Mutational analysis of a nanobody against a DUF6894 family protein

The target was a DUF6894 family protein from an unclassified Methylobacterium, and the sequence used may represent one domain of it. The binding site comprised a helical face together with neighbouring strands and loops, mixing hydrophobic side chains with several acidic ones.

Target sequence: MRYFFDVHAGSLSDWDDVGIFVKDLDDAVSHATYMLAVVLGDIDRLGGDRHAVIMIRDSSGIPIATVKGHGREEPRVIFSLRR

Starting nanobody: QVQLVESGGGLVQAGGSLRLSCAASGNIGRYNQWGWYRQTPGSQRELVATILNINRNSAGNTNYVDSVKGRFTISGDNAKNTVYLQMSSLKPEDTAVYYCNLVAFRAGTFKMYSYWGQGTQVTVSS

The predicted pose of the binder on its target:
Amino acid sequence: MRYFFDVHAGSLSDWDDVGIFVKDLDDAVSHATYMLAVVLGDIDRLGGDRHAVIMIRDSSGIPIATVKGHGREEPRVIFSLRR
Amino acid sequence: QVQLVESGGGLVQAGGSLRLSCAASGNIGRYNQWGWYRQTPGSQRELVATILNINRNSAGNTNYVDSVKGRFTISGDNAKNTVYLQMSSLKPEDTAVYYCNLVAFRAGTFKMYSYWGQGTQVTVSS
Repeated sequence: MRYFFDVHAGSLSDWDDVGIFVKDLDDAVSHATYMLAVVLGDIDRLGGDRHAVIMIRDSSGIPIATVKGHGREEPRVIFSLRR
Repeated sequence: QVQLVESGGGLVQAGGSLRLSCAASGNIGRYNQWGWYRQTPGSQRELVATILNINRNSAGNTNYVDSVKGRFTISGDNAKNTVYLQMSSLKPEDTAVYYCNLVAFRAGTFKMYSYWGQGTQVTVSS
């Protein structure tokens, strides 16, 4: 299935209009977690505040989960309620 | 700037095998997805196979369209910035132009970039 991965870090917001194909939502969360680690690592190297969010959207572009990073804490995964 | 060059297409008899290659120039990073797509005249380009590289580890991160499962294998060589599609037990229905795709996540911009090759013809005769 195709998912989209938007990046929010400080004043930077980047909407993913490309996406990647992964097996399921669990794999999408795993990919977003790796993206988060890359983003936080870059912020850390630049001396910024280690805070970023990856929003996962489904193939229809609907937000279905977020992966949040803050400081050195474990990433937090938040699933959207279906409505 | 990334450019993709496909090779390995050609004419093959049904039941035969063919190996496609796609090499990228430039820096593709450590978080990217390679894909092979195919297209016949009058149809939309369809996904064939993908391989997702997470921190240079791609084992088990493959996906295939059902019609090629068990016959096609996608693999990568990160040292050469190259993806392969090993095609076995080829059928006339596999005849198409095959396109290489790379989706790369760029850490400096935090953006996904999509790159396409120009395509290579695969023709499977009966």

Residues are numbered sequentially along each chain, not by an antibody scheme. All structures and binding effects described here were computed, and none was measured. At each step, mutations were made in the binder and judged against the best design so far, termed the incumbent.

1. Tyr31→Leu + Phe105→Tyr greatly improved predicted binding. In CDR1, Tyr31 had rested on target Tyr34 and Val38, whereas leucine lay against His31, Tyr34 and Met35. In CDR3, Tyr105 kept target Val38 and Val39, gave up Met35 and hydrogen-bonded to Asp42, which phenylalanine's side chain could not do. The binder's Gly108 backbone also bonded to Asp42, and its Phe110 reached target Ile43 and Leu46, although its Met112 left Asp16 and Val18. The two mutations could not be credited separately, and both passed into the new incumbent.

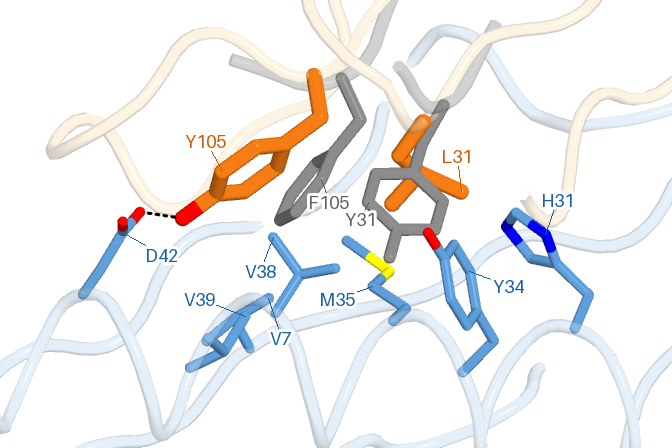
Tyr31→Leu + Phe105→Tyr near target His31, Tyr34, Met35, Val38 and Asp42, with old side chains gray, new ones orange and target residues blue. Only one of the repeated predictions is pictured each time, with dashes for its possible hydrogen bonds; the text follows the consensus of the predictions, so the two can differ.

2. With Val103→Gly + Phe110→Gly, predicted binding was greatly reduced. Val103 had covered target Val18 and Ile20, while Phe110 had sat among Val7, Leu12, Val39, Asp42, Ile43 and Leu46. Without these CDR3 side chains the binder could not be placed reliably, plausibly because too much hydrophobic contact had been removed.

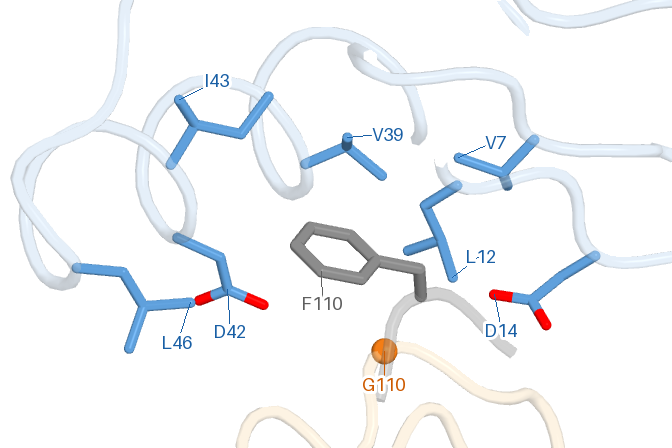
Phe110→Gly, with the variant overlaid on the earlier design's pose, near target Val7, Leu12, Val39 and Ile43.

3. Leu31→Phe also reduced predicted binding sharply. The ring met the same target residues as leucine, namely His31, Tyr34 and Met35, so the contacts alone did not explain the loss. A flat, rigid side chain may have fitted this helical surface less well.

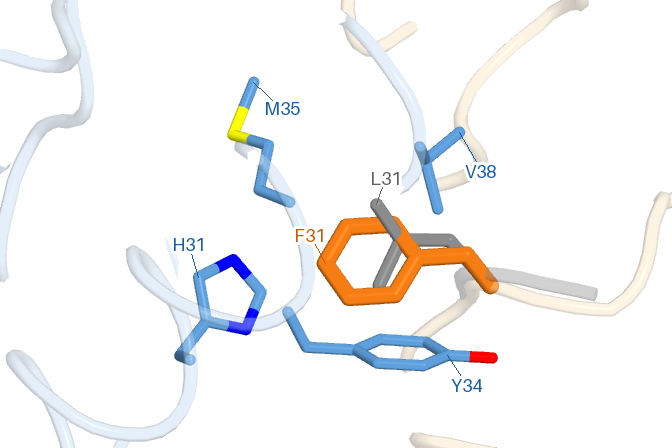
Leu31→Phe beside target His31, Tyr34, Met35 and Val38.

4. Leu31→His led to a large reduction in predicted binding. The introduced histidine touched target Tyr34 and hydrogen-bonded to the target's own His31, but lost Met35. The polar bond apparently did not compensate for leucine's aliphatic fit, and leucine was retained.

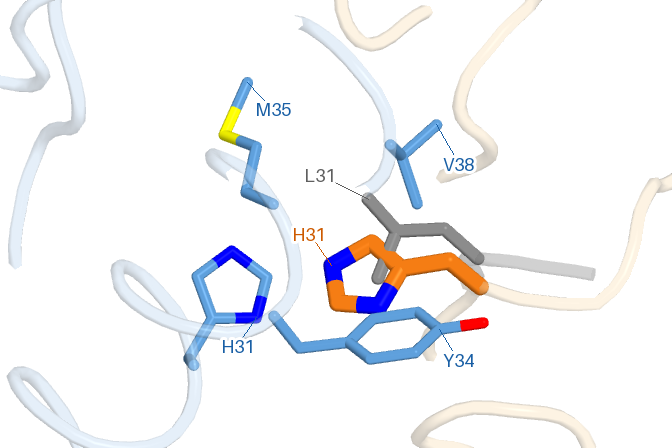
Leu31→His beside target His31, Tyr34 and Met35.

5. Phe110→Tyr left predicted binding essentially unchanged. Tyrosine preserved the contacts with target Val7, Leu12, Val39 and Ile43 while losing Asp42 and Leu46. The shared aromatic ring seemed to do the important work, and the incumbent kept phenylalanine.

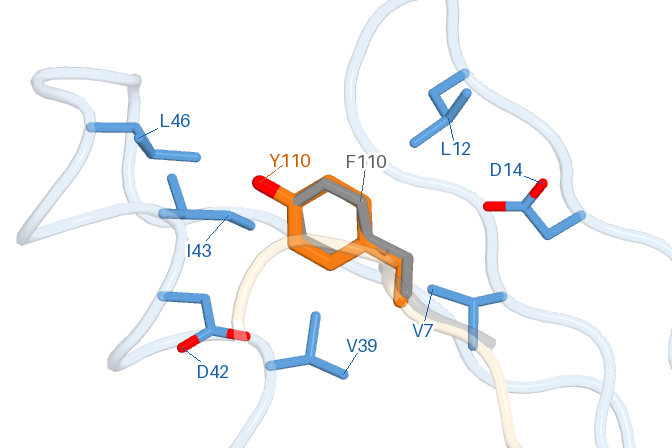
Phe110→Tyr among target Val7, Leu12, Val39 and Ile43.

6. After Met112→Ser, predicted binding was about the same. In the incumbent this CDR3 methionine lay against target Ile20 and Met35; serine only grazed Val18, while binder Asn53 gained contact with target Tyr34. The methionine's packing therefore appeared dispensable, though the mutation was not adopted.

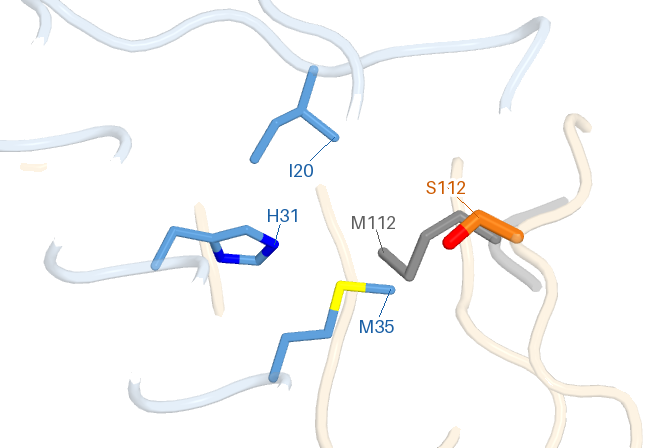
Met112→Ser near target Ile20, His31 and Met35.

7. Tyr113→Phe made no appreciable difference to predicted binding. Neither residue at this CDR3 position touched the target consistently, so removing the hydroxyl presumably cost nothing at the interface. Tyrosine remained.

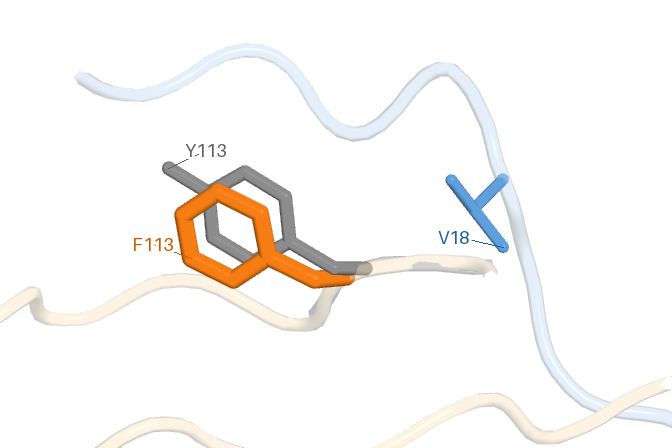
Tyr113→Phe, shown with target Val18.

8. Predicted binding was reduced by Thr50→Gly. The CDR2 threonine had leaned on target Phe21, and glycine made no lasting contact. Binder Asn63 picked up contact with Phe21, but this apparently did not replace the threonine, which was kept.

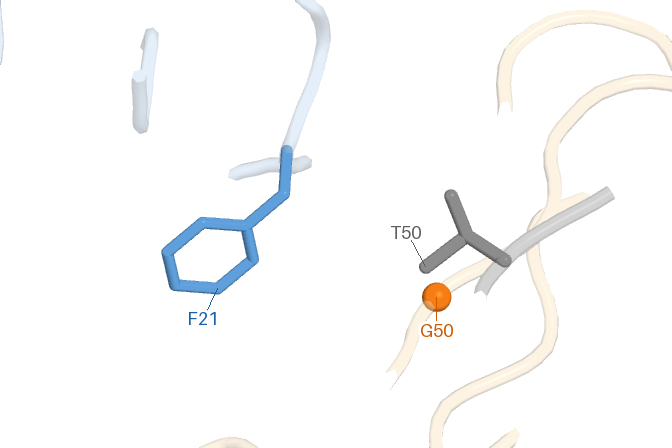
Thr50→Gly beside target Phe21.

9. Phe110→Asn greatly reduced predicted binding. Where phenylalanine had engaged the patch around target Val7, Leu12, Val39 and Ile43, the variant yielded no trustworthy binding pose. A small polar amide was probably a poor match for such a nonpolar surface.

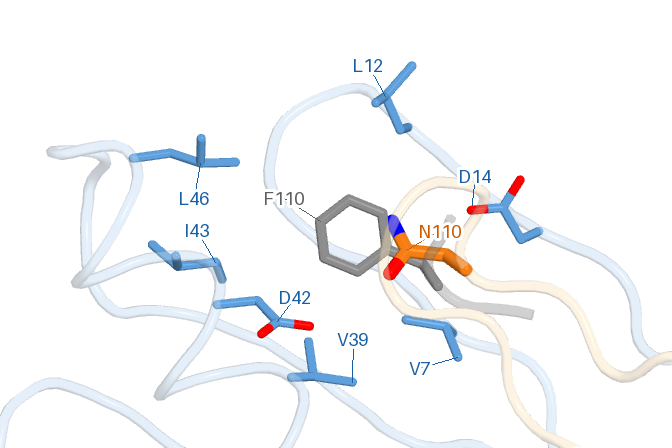
Phe110→Asn, shown with target Val7, Leu12, Val39 and Ile43.

10. Phe110→Gly, now made alone, reduced predicted binding severely. Glycine merely brushed target Val7, Leu12 and Asp14. Binder Tyr105 also lost its packing against target Asp42, and binder Leu31 shifted from target His31 to Val38. Removing this ring was thus sufficient for a large loss, even with Val103 intact.

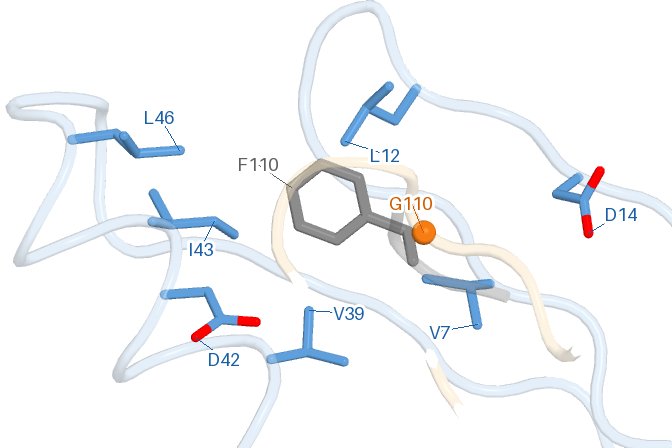
Phe110→Gly near target Val7, Leu12, Asp14 and Val39.

11. For Asn53→Leu + Ile54→Val in CDR2, predicted binding was reduced. Asn53 had skimmed target Tyr34 and leucine made no stable contact, while Val54 met Tyr34 as isoleucine had. Binder Arg30 gained target Val38 but came close to target Arg45. Repulsion between these positive charges may have contributed, although neither mutation could be singled out, and both were discarded.

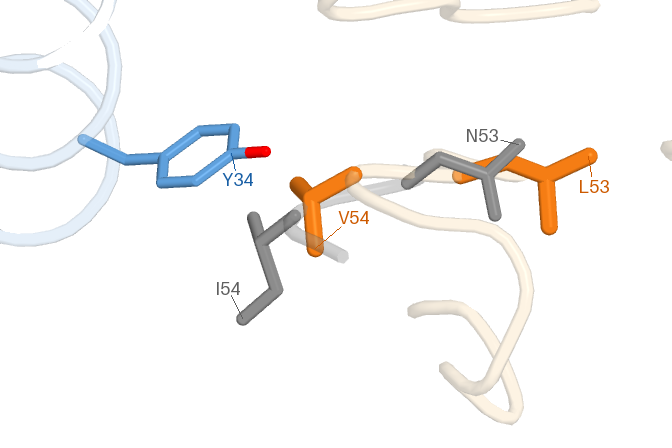
Asn53→Leu + Ile54→Val beside target Tyr34.

12. Leu31→Tyr + Leu52→Pro produced a steep reduction in predicted binding. The restored tyrosine touched target Met35 and Val38 but lost His31 and Tyr34. In CDR2, Leu52 had contacted target Ile20 and His31, whereas proline engaged nothing steadily. Both positions thus withdrew from target His31, a possible cause, but their separate effects were unresolved.

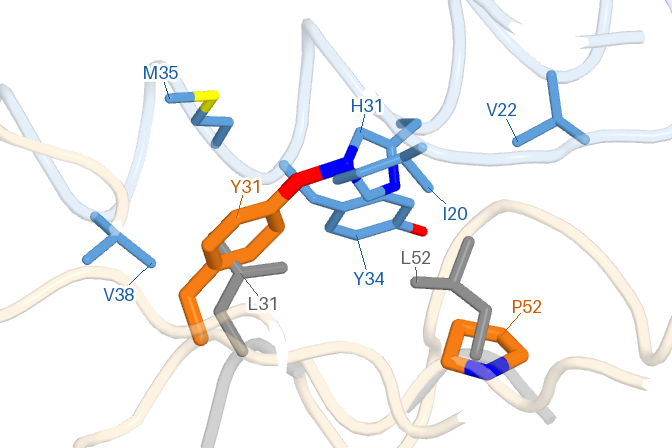
Leu31→Tyr + Leu52→Pro near target Ile20, His31, Tyr34, Met35 and Val38.

13. With Ala107→His, predicted binding was effectively unchanged. The CDR3 alanine had scarcely reached target Asp42, while histidine packed against it and formed a hydrogen bond. The cost of stripping water from these polar groups may have offset the gain, and alanine stayed.

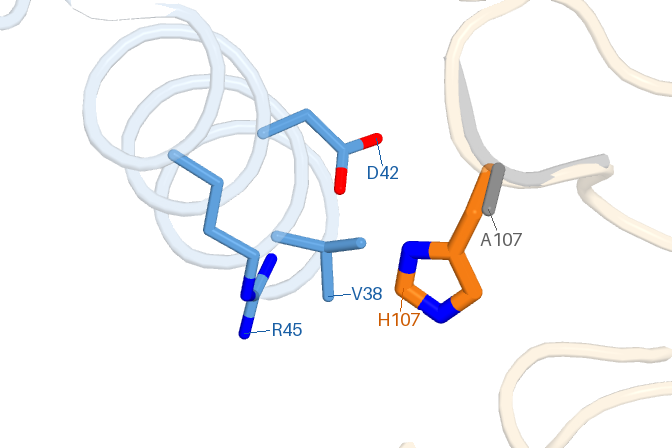
Ala107→His near target Val38, Asp42 and Arg45.

14. Ser114→Pro improved predicted binding. Both residues rested on target Val18, and binder Phe110 lost target Leu46, so no new contact accounted for the result. Proline may have stiffened the end of CDR3 or offered Val18 a less polar partner. This variant became the incumbent.

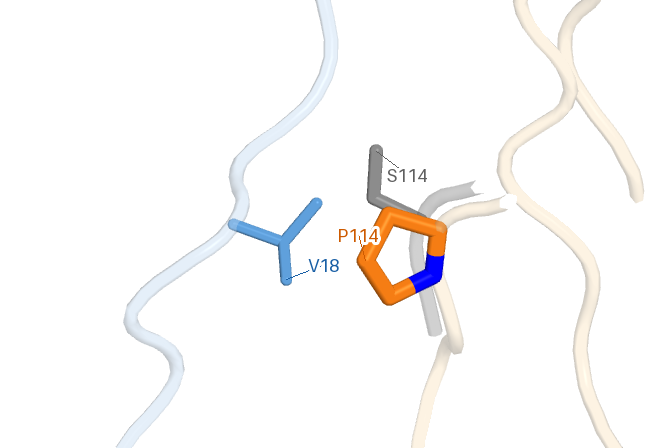
Ser114→Pro against target Val18.

15. Phe110→Leu reduced predicted binding. Leucine held target Leu12 and Val39 but no longer reached Asp42 or Ile43, and binder Met112 lost target Met35. Taken with the tyrosine, asparagine and glycine variants, this suggested that the patch required the breadth of an aromatic ring as well as hydrophobicity.

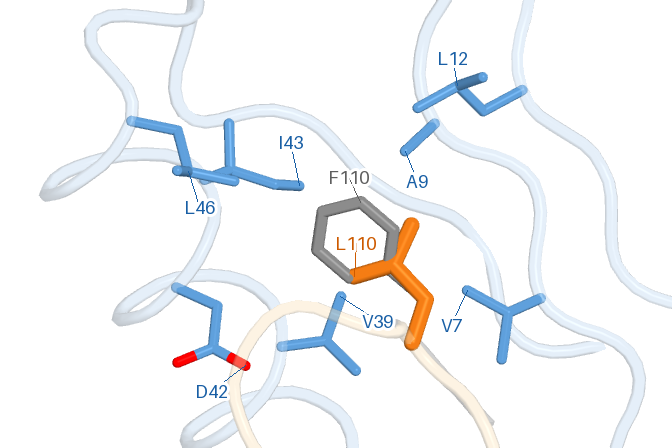
Phe110→Leu among target Leu12, Val39, Asp42 and Ile43.

16. Under Val103→Ala, predicted binding was likewise reduced. Valine had spanned target Val18 and Ile20, whereas alanine hardly touched Val18. Although binder Phe110 regained target Leu46, binder Lys111 lost its salt bridge to target Asp14 and binder Met112 left target Met35. The branched valine, which was retained, probably helped seat the surrounding loop.

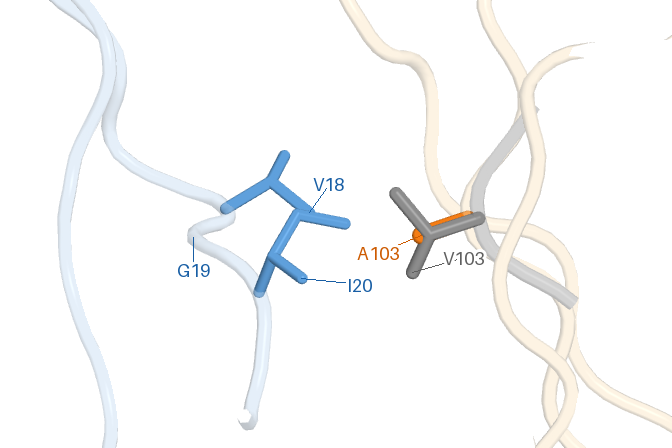
Val103→Ala beside target Val18, Gly19 and Ile20.

17. Leu52→Phe improved predicted binding. Leucine had touched target Ile20 and His31; phenylalanine kept His31 and exchanged Ile20 for Val22, Asp27 and Ser30. Binder Thr50 gained a hydrogen bond to the target's Phe21 backbone, and binder Asn61 and Leu31 reached target Asp27 and Val38, respectively. Binder Gln33 lost its packing on target Phe21, as did binder Met112 on target Met35. The larger ring plausibly filled the space between strand and helix more fully, and it was carried forward.

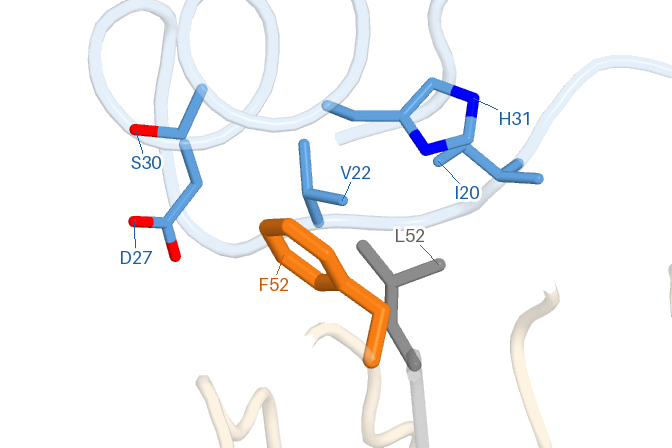
Leu52→Phe among target Ile20, Val22, Asp27, Ser30 and His31.

The best design overall combined Tyr31→Leu + Leu52→Phe + Phe105→Tyr + Ser114→Pro. Its predicted binding was greatly improved over the start, and its interface was modelled with confidence.

Final nanobody: QVQLVESGGGLVQAGGSLRLSCAASGNIGRLNQWGWYRQTPGSQRELVATIFNINRNSAGNTNYVDSVKGRFTISGDNAKNTVYLQMSSLKPEDTAVYYCNLVAYRAGTFKMYPYWGQGTQVTVSS

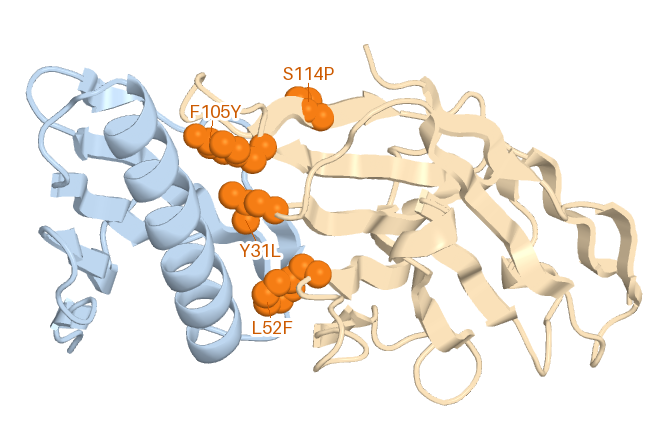
The final complex, with the target pale blue, the binder pale orange and side chains that differ from the start as orange spheres.

Against this target, the predictions favored shape-matched hydrophobic side chains at a few binder positions: an aromatic ring at 110 for the target's Val7, Leu12, Val39 and Ile43 patch, leucine at 31 on the helix, valine at 103 over target Val18 and Ile20, and phenylalanine at 52 beside target Val22 and His31. Proline at 114 and threonine at 50 were also preferred. Polar support in the final model came from binder Tyr105 and Gly108 at target Asp42, binder Gln33 and Thr50 at the target's Phe21 backbone, binder Asn61 at target Asp27, and binder Lys111 at target Asp17, although most of these bonds were not tested individually. Positions 107, 112 and 113 tolerated the substitutions tried. The predictions argued against rings at 31, smaller side chains at 50 and 103, and non-aromatic residues at 110, and an added hydrogen bond did not by itself ensure a gain.